Changes to an antibody Fv modelled against prephenate dehydrogenase

The binder covers a helical surface of prephenate dehydrogenase from Pseudomonadota, where a tyrosine and several small or aliphatic side chains lie among acidic residues, lysines and a histidine. All structures here are predicted, and each effect is a model's assessment of the interface, not a measurement.

Target sequence: MHDSVIDRLNDTLKELYHQAIDADKKLAALRAKGQAKFSAVLREDSDFITHADHFMPYVAELAEELELLSSSSEAEYQALLTRMVHKIQLLATTLGQFMRLD

Starting Fv: VH: EVQLVQSGAEVKEPGSSVKVSCKASGGSLSDYAFSWVRQAPGQGLEWMGVIIPIRGITNYAQKFQGRVTITADESTTTVYMELSSLRSDDTALYYCARQDYLGGPRFAFFVPFDPWGQGTLVTVSS VL: AIRMTQSPSSLSASVGDRVTITCRASQSIKNDLNWYQQKPGKAPKVLIYGAKYLQSGVPSRFSGSGSGTDFTLTISRLQPEDFATYYCQQTRKLPLSFGGGTKVEIK

Structure prediction before any mutation:
């Protein structure tokens, strides 16, 4: 019975979605001025499969993983949950740091 | 700016079918979900169903199950809604609406409808 | 299916008035509620998502509040361009559903 954990993760992802909208608008504005040239917003050695030049694709990966977590076997659940929480923490931290940049 | 452009108004006989098209100007359908919503004259908005083209997933409101088919054609970036066995109370304005698809059905539901097509009036003669 | 009850069905108000529109869900939808504006002859336009988040480009006089089953859309200083019908939409469960609408008429 994992419904409450899944619901809390889903609510967290909705917050990250909102933050990614704002962050991706800031990125677009910086790129229009030639002030952001990087090809990926997270390092290649992260646990994300996605390597994208804006934040929303990373939220999308987590949304897909939430569906996988909700249908996982009991044996797989804890490992998937642990990895997903670490990815959420990394993305949330990176979004926060990015939004504080001048 | 992305636009959804729908096919023109149609007048149909009872018992026939209508197929309404919705062309997305943004190139690819694969990052999006598309819903169909209808509005009978003087009435509110009624959700009919959704397609997630990259997954080939559809879901229909129970009221329309068995009469509605929603499809997508990536090569023309067009989504279709076909409603069969038409009757007079199917007279309505039919909208397509887009949602960002975020990798799972939970987020297709959360994301608001933006943009909407201009609407297609389907009139079923009495 | 989750029923959405919207009230009032219509109202008249003067420019500058504070207008509130309410929406009630038949079961908890947490914060999974959107608000749309529809002007005559036009497609609906999203104003608020996630009960309280203002869509980009929407004037700040629009605000949303509530959670669980009871939600409110507020227009703090009604403008002539706000003459429209407003709809709530729950996004918690399929089938998605809309409230019956609130027509706002400006005196």
């Amino acid at each position: 019975m994992h419904d409450s954990v899944i619901d809390r993760l889903n609510d967290t992802l909705k917050e990250l979605y909102h933050q990614a909208i704002d962050a991706d608008k800031k990125l677009a504005a910086l790129r229009a001025k030639g002030q952001a040239k990087f090809s990926a917003v997270l390092r290649e050695d992260s646990d994300f499969i996605t390597h994208a030049d804006h934040f929303m694709p990373y939220v999308a990966e987590l949304a897909e993983e939430l569906e996988l977590l909700s249908s996982s076997s009991e044996a797989e659940y804890q490992a998937l949950l642990t990895r997903m929480v670490h990815k959420i923490q990394l993305l949330a931290t990176t979004l926060g740091q990015f939004m504080r940049l001048d | 700016e992305v636009q959804l452009v729908q096919s023109g108004a149609e007048v149909k006989e009872p018992g026939s079918s209508v197929k309404v098209s919705c062309k997305a100007s943004g190139g690819s359908l694969s990052d999006y979900a598309f819903s169909w919503v209808r509005q009978a004259p003087g009435q509110g908005l009624e959700w009919m169903g959704v397609i997630i083209p990259i997954r080939g997933i559809t879901n229909y409101a129970q009221k329309f199950q068995g009469r509605v088919t929603i499809t997508a054609d990536e090569s023309t970036t067009t989504v279709y809604m076909e409603l069969s066995s038409l009757r007079s109370d199917d007279t309505a304005l039919y909208y397509c609406a887009r949602q960002d698809y975020l990798g799972g059905p939970r987020f297709a539901f959360f994301v608001p409808f933006d943009p909407w097509g201009q609407g297609t009036l389907v009139t079923v003669s009495s | 299916a989750i029923r959405m009850t919207q009230s009032p069905s219509s109202l008249s108000a003067s420019v500058g008035d504070r207008v509130t529109i309410t929406c009630r869900a038949s079961q908890s939808i947490k914060n999974d509620l959107n608000w749309y504006q529809q002007k005559p002859g036009k497609a609906p336009k999203v104003l608020i998502y996630g009960a309280k988040y203002l869509q980009s480009g929407v004037p700040s006089r629009f605000s949303g509040s509530g959670s669980g089953t009871d939600f409110t859309l507020t227009i703090s200083r009604l403008q002539p361009e706000d003459f429209a019908t407003y709809y709530c939409q729950q996004t918690r469960k399929l089938p998605l559903s809309f409230g019956g609408g609130t027509k706002v008429e400006i005196k």

Numbering is sequential along each chain. At the start, heavy-chain CDR-H3 lays L102, F107, F110 and V111 across target L13, K14, Y17, A60 and A63. Light-chain Y49 and Y53 meet target H18, while charged residues from both chains form salt bridges. Each mutant is compared with the parent sequence, the best so far, and its changes are kept only if it ranks better.

Heavy-chain P105T and F110D with light-chain S56D rank far worse. In the parent, P105 rests on target E67, F110 covers target K14 and Y17, and S56 grazes target K25. The model cannot place this mutant reliably, so the changes cannot be judged separately.

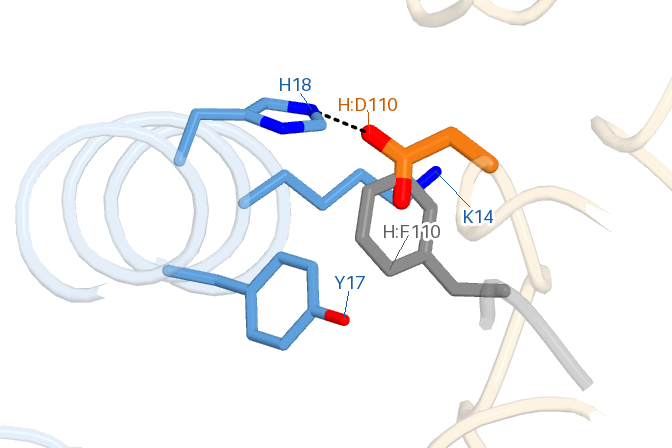
Heavy-chain F110D near target K14, Y17 and H18, with the old side chain gray, the new one orange and target residues blue. Throughout, dashed lines are the polar contacts of just the one model drawn; the text follows the consensus of the predictions, so the two can differ.

Heavy-chain R55W is disfavored by the calculation. The CDR-H2 arginine forms a salt bridge with target E64, which tryptophan cannot replace. That loss may matter, although the mutant's pose is too uncertain to interpret.

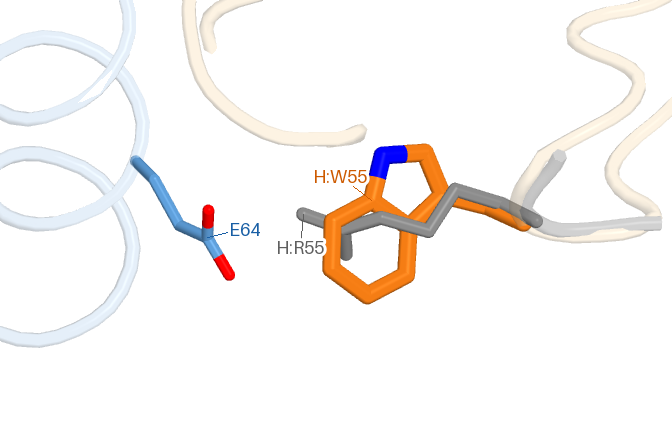
Heavy-chain R55W near target E64, with the mutant laid onto the parent's pose.

Light-chain Y53R is predicted to be neutral. Like the tyrosine, this CDR-L2 arginine lies against target H18, and it adds salt bridges to target E15 and D22. Exposed ion pairs may barely repay the cost of displacing water. Y53 stays.

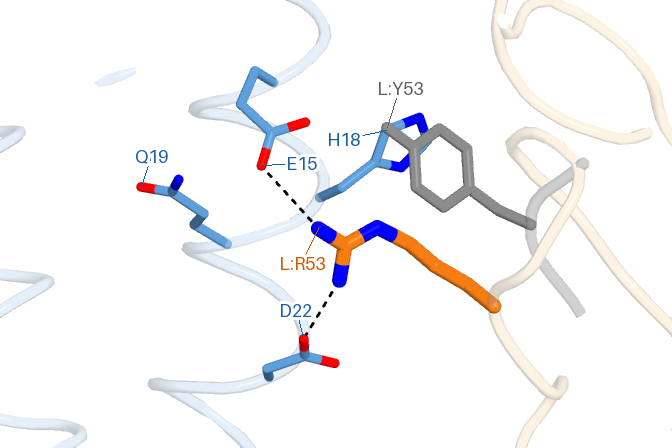
Light-chain Y53R with target E15, H18, Q19 and D22.

Heavy-chain L102I ranks better and becomes the parent sequence. Isoleucine keeps the contacts with target Y17 and A60 and reaches M56, while heavy-chain F107 now also meets Y17. Branching closer to the backbone seems to fit this hydrophobic patch more snugly.

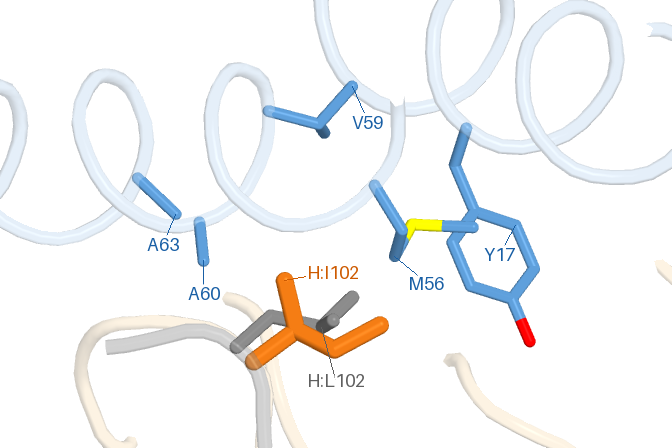
Heavy-chain L102I with target Y17, M56, V59, A60 and A63.

The calculation disfavors heavy-chain R106E. The arginine touches target I6 and holds target E67 through a salt bridge and a backbone hydrogen bond. Glutamate gives these up and sits near target D7, where like charges probably repel.

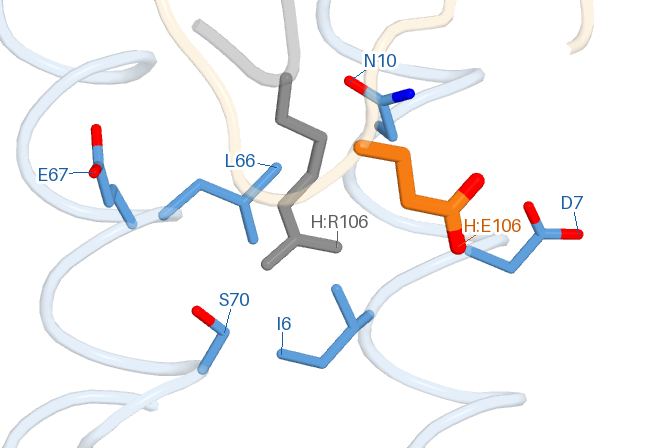
Heavy-chain R106E with target I6, D7, N10, L66, E67 and S70.

Together, heavy-chain R55L, F107H and F110W rank far worse. L55 loses the bridge to target E64, and the more polar H107 retains target Y17 but leaves L13, K14 and A63. W110 spreads onto target N10, L13 and A63, apparently without compensating, though no change is tested alone.

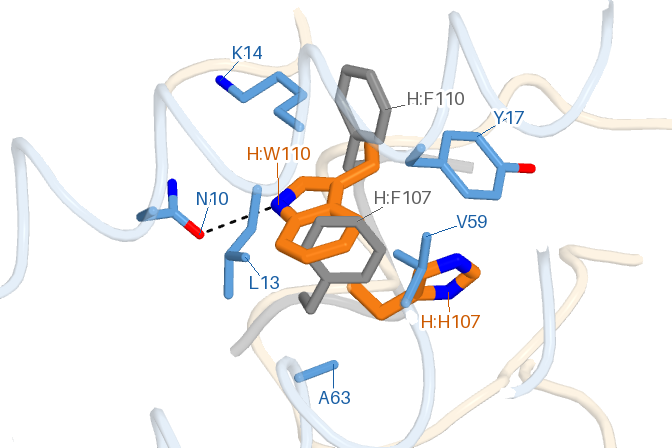
Heavy-chain F110W and F107H with target N10, L13, K14, Y17, V59 and A63.

Light-chain Y53D is predicted to be strongly deleterious. The tyrosine's contact with target H18 disappears, and aspartate finds no lasting partner. Since arginine is tolerated, the position probably needs enough length to cover H18, and a negative charge may also sit poorly near target E15.

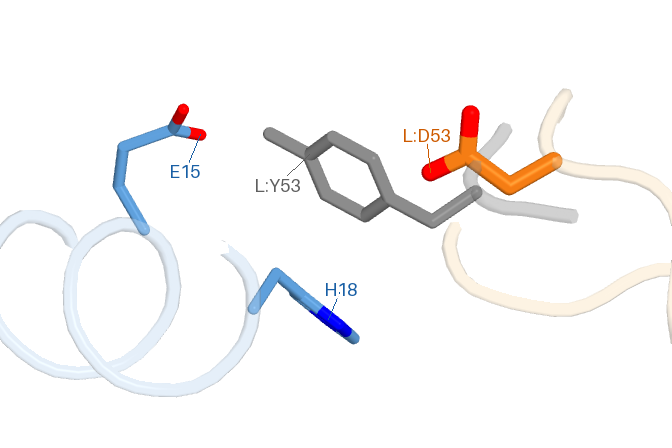
Light-chain Y53D with target E15 and H18.

Heavy-chain G104S is favored by the calculation and is carried forward. Glycine only skims target A63, E64 and E67, whereas serine settles against A63 and E67. A small side chain plausibly fills spare room between loop and helix.

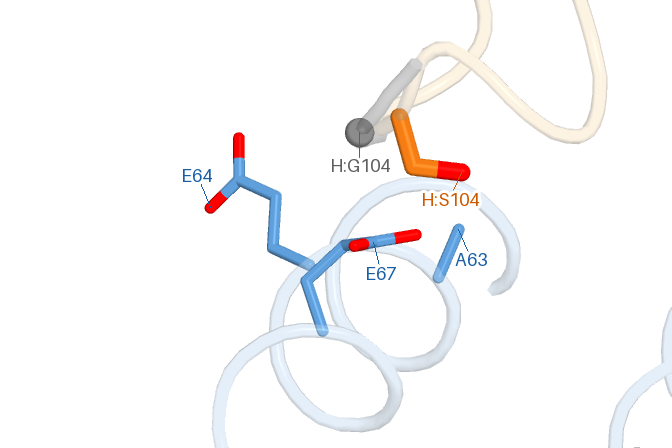
Heavy-chain G104S with target A63, E64 and E67.

Light-chain Y53W ranks better and joins the parent sequence. Tyrosine hydrogen-bonds to target E15 and lies on H18; tryptophan trades that bond for packing across K14, E15 and H18. Taken with the arginine and aspartate results, this suggests that broad coverage matters more here than added salt bridges.

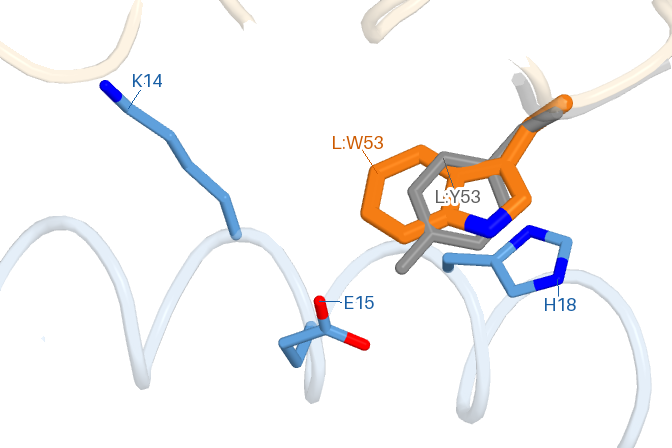
Light-chain Y53W with target K14, E15 and H18.

Heavy-chain F110I and V111D with light-chain R in place of Y49 (Y49R) rank worse. I110 adds target H18, D111 hydrogen-bonds to target Y17, and R49 leaves Y17 while bridging to target D22. Meanwhile heavy-chain I102 loses target M56 and V59. The new polar contacts may come at the expense of hydrophobic fit.

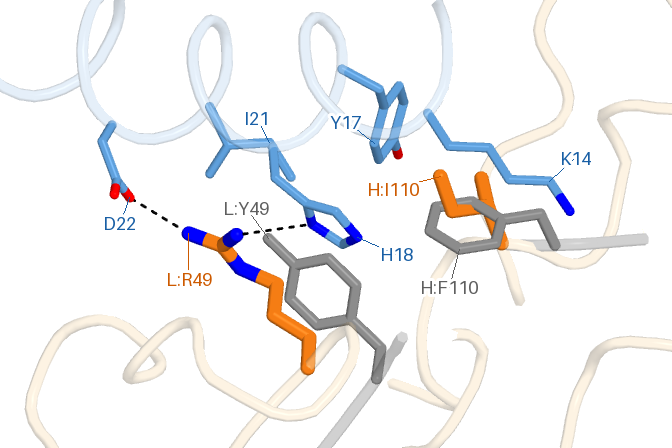
Light-chain Y49R and heavy-chain F110I with target K14, Y17, H18, I21 and D22.

The calculation strongly disfavors heavy-chain G103V and P105L with light-chain K30T. V103 gains target E64, but L105 loses E67. T30 hydrogen-bonds to target K14 in place of the lysine's bridges to D7 and D11. Heavy-chain I102 again slips off target M56 and V59, so both lost charge pairing and a shifted loop could contribute.

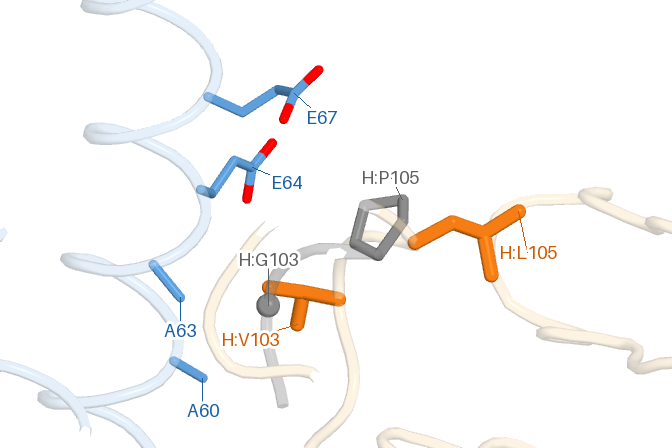
Heavy-chain G103V and P105L with target A60, A63, E64 and E67.

Heavy-chain R106N and F110W with light-chain S56L are predicted to be beneficial, and all three enter the parent sequence. N106 gives up target N10 and E67, but heavy-chain R55 now bridges to E67. W110 covers target K14 and Y17 as phenylalanine does. L56 packs against target I21 and K25, where serine hardly reaches. That added nonpolar contact is a plausible source of the gain, though it is not isolated.

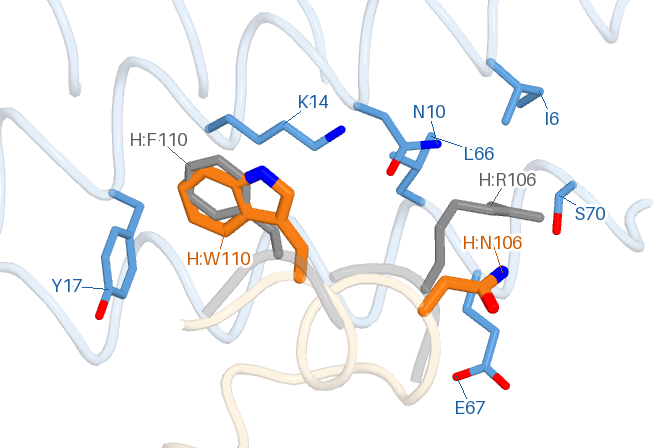
Heavy-chain R106N and F110W with target I6, N10, K14, Y17, L66, E67 and S70.

Heavy-chain D100N and S104G with light-chain L56F rank much worse. Position 100 only brushes target Y17 either way. G104 exchanges packing on target A63 for a backbone hydrogen bond to E67, and F56 keeps target K25 but loses I21. Heavy-chain F107 also leaves target K14 and Y17, suggesting a wider loosening.

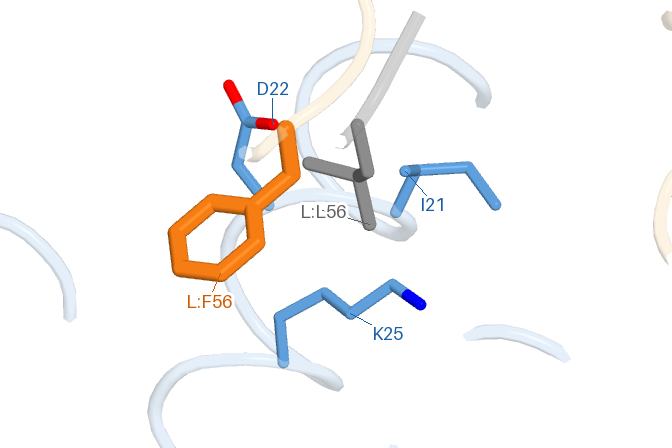
Light-chain L56F with target I21, D22 and K25.

Light-chain Y49A is strongly disfavored. This framework tyrosine lies on target Y17 and hydrogen-bonds to H18, while alanine scarcely reaches H18. Light-chain W53 also loses target K14, and L56 loses target I21, so the ring appears to support its neighbors as well.

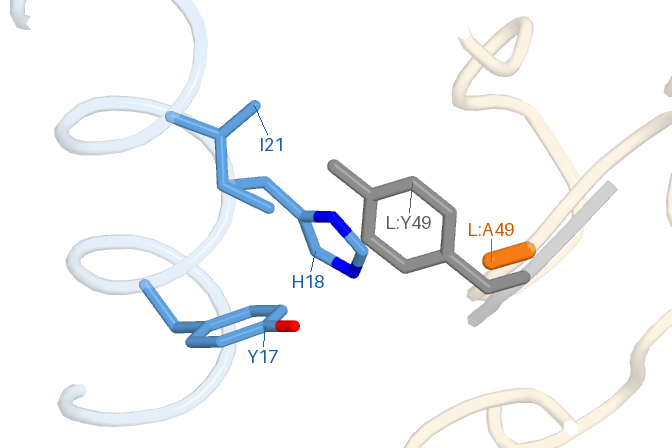
Light-chain Y49A with target Y17, H18 and I21.

Heavy-chain S104W and P112Y with light-chain W53T rank far worse. The parent's S104 sits against target A63, P112 has no persistent target contact, and W53 spans target K14, E15 and H18. Crowding at 104 and lost coverage at 53 are possible causes, but no dependable pose emerges.

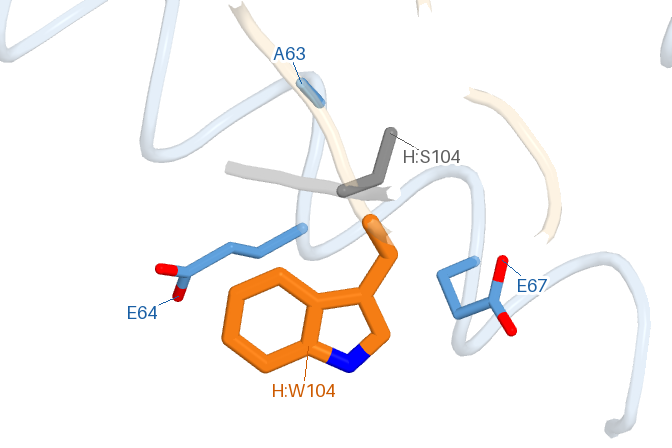
Heavy-chain S104W with target A63, E64 and E67.

Light-chain R92K leaves the ranking essentially unchanged. The CDR-L3 arginine bridges to target D7 but also sits near the positive K14, and lysine holds neither contact. Attraction and repulsion may roughly cancel. R92 stays.

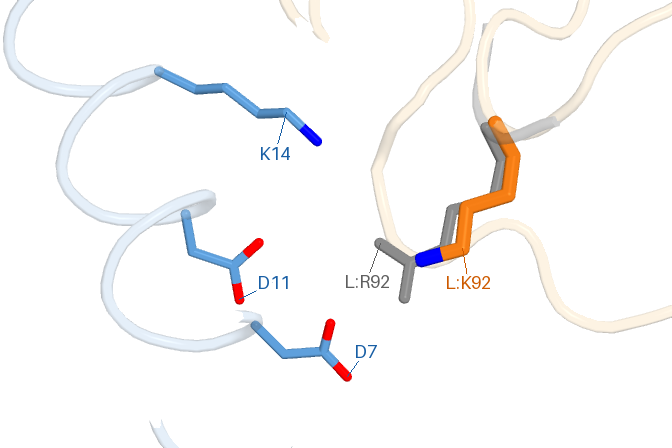
Light-chain R92K with target D7, D11 and K14.

Heavy-chain R55H and G103F with light-chain R92H are predicted to be strongly deleterious. They replace the arginines paired with target E67 and D7 and put a ring where glycine skims the helix around target A63. The resulting pose is uncertain, leaving the cause unresolved.

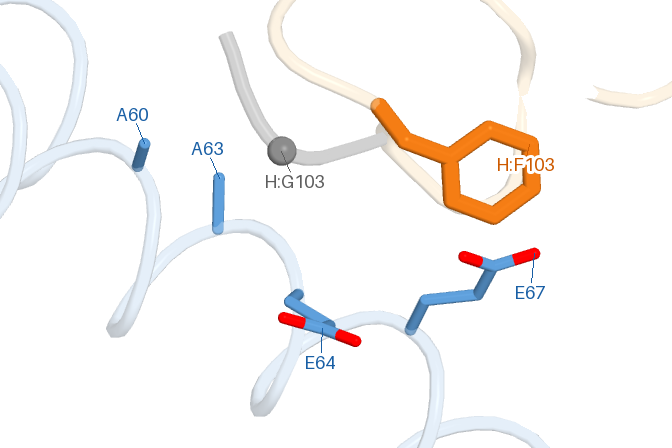
Heavy-chain G103F near target A60, A63, E64 and E67, with the mutant laid onto the parent's pose.

Heavy-chain W110R ranks far worse. Tryptophan packs on target K14 and Y17, and with arginine the model finds no convincing placement. Replacing a ring with a positive charge beside K14 is a likely reason.

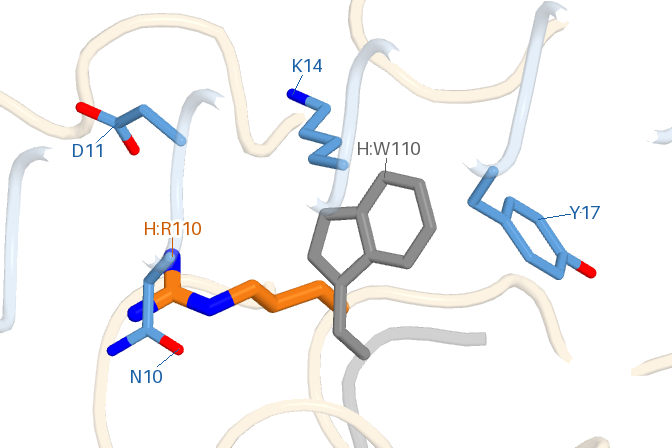
Heavy-chain W110R with target N10, D11, K14 and Y17.

The best design carries heavy-chain L102I, G104S, R106N and F110W with light-chain Y53W and S56L. It ranks far better than the start, and its interface is predicted with confidence.

Final Fv: VH: EVQLVQSGAEVKEPGSSVKVSCKASGGSLSDYAFSWVRQAPGQGLEWMGVIIPIRGITNYAQKFQGRVTITADESTTTVYMELSSLRSDDTALYYCARQDYIGSPNFAFWVPFDPWGQGTLVTVSS VL: AIRMTQSPSSLSASVGDRVTITCRASQSIKNDLNWYQQKPGKAPKVLIYGAKWLQLGVPSRFSGSGSGTDFTLTISRLQPEDFATYYCQQTRKLPLSFGGGTKVEIK

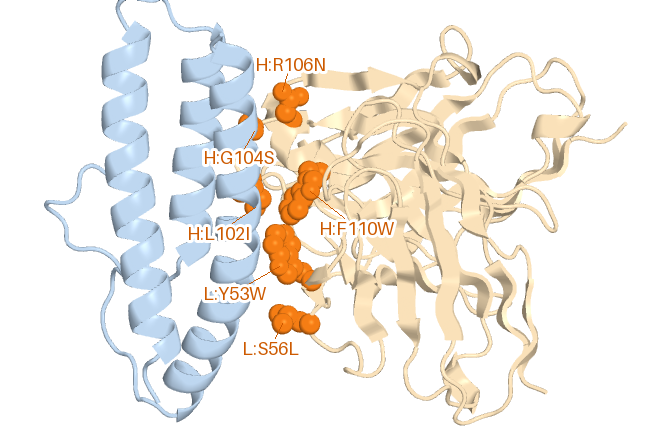
The whole final complex, with the target pale blue, the binder pale orange and side chains that differ from the start as orange spheres.

On this target, the predictions favor close hydrophobic and aromatic packing around Y17, K14 and H18. In the heavy chain, that means isoleucine at 102 against target M56, V59 and A60, a small serine at 104 against target A63, and aromatic rings at 107 and 110, with V111 alongside. In the light chain, it means tyrosine at 49 and tryptophan at 53 around target H18. Leucine at light-chain 56 extends the patch to target I21, although it, like heavy-chain W110, is supported only in combination.

At the margins, the favored design keeps heavy-chain R55 by target E64 and E67, light-chain K30 by target D7 and D11, and light-chain D32 by target K14. The calculations argue against acidic residues at heavy-chain 106 or light-chain 53, charge at heavy-chain 110, and shrinking light-chain Y49. Bulky residues at heavy-chain 103 or 104 are suspect, though seen only alongside other changes. Extra salt bridges alone are not enough to predict a better interface.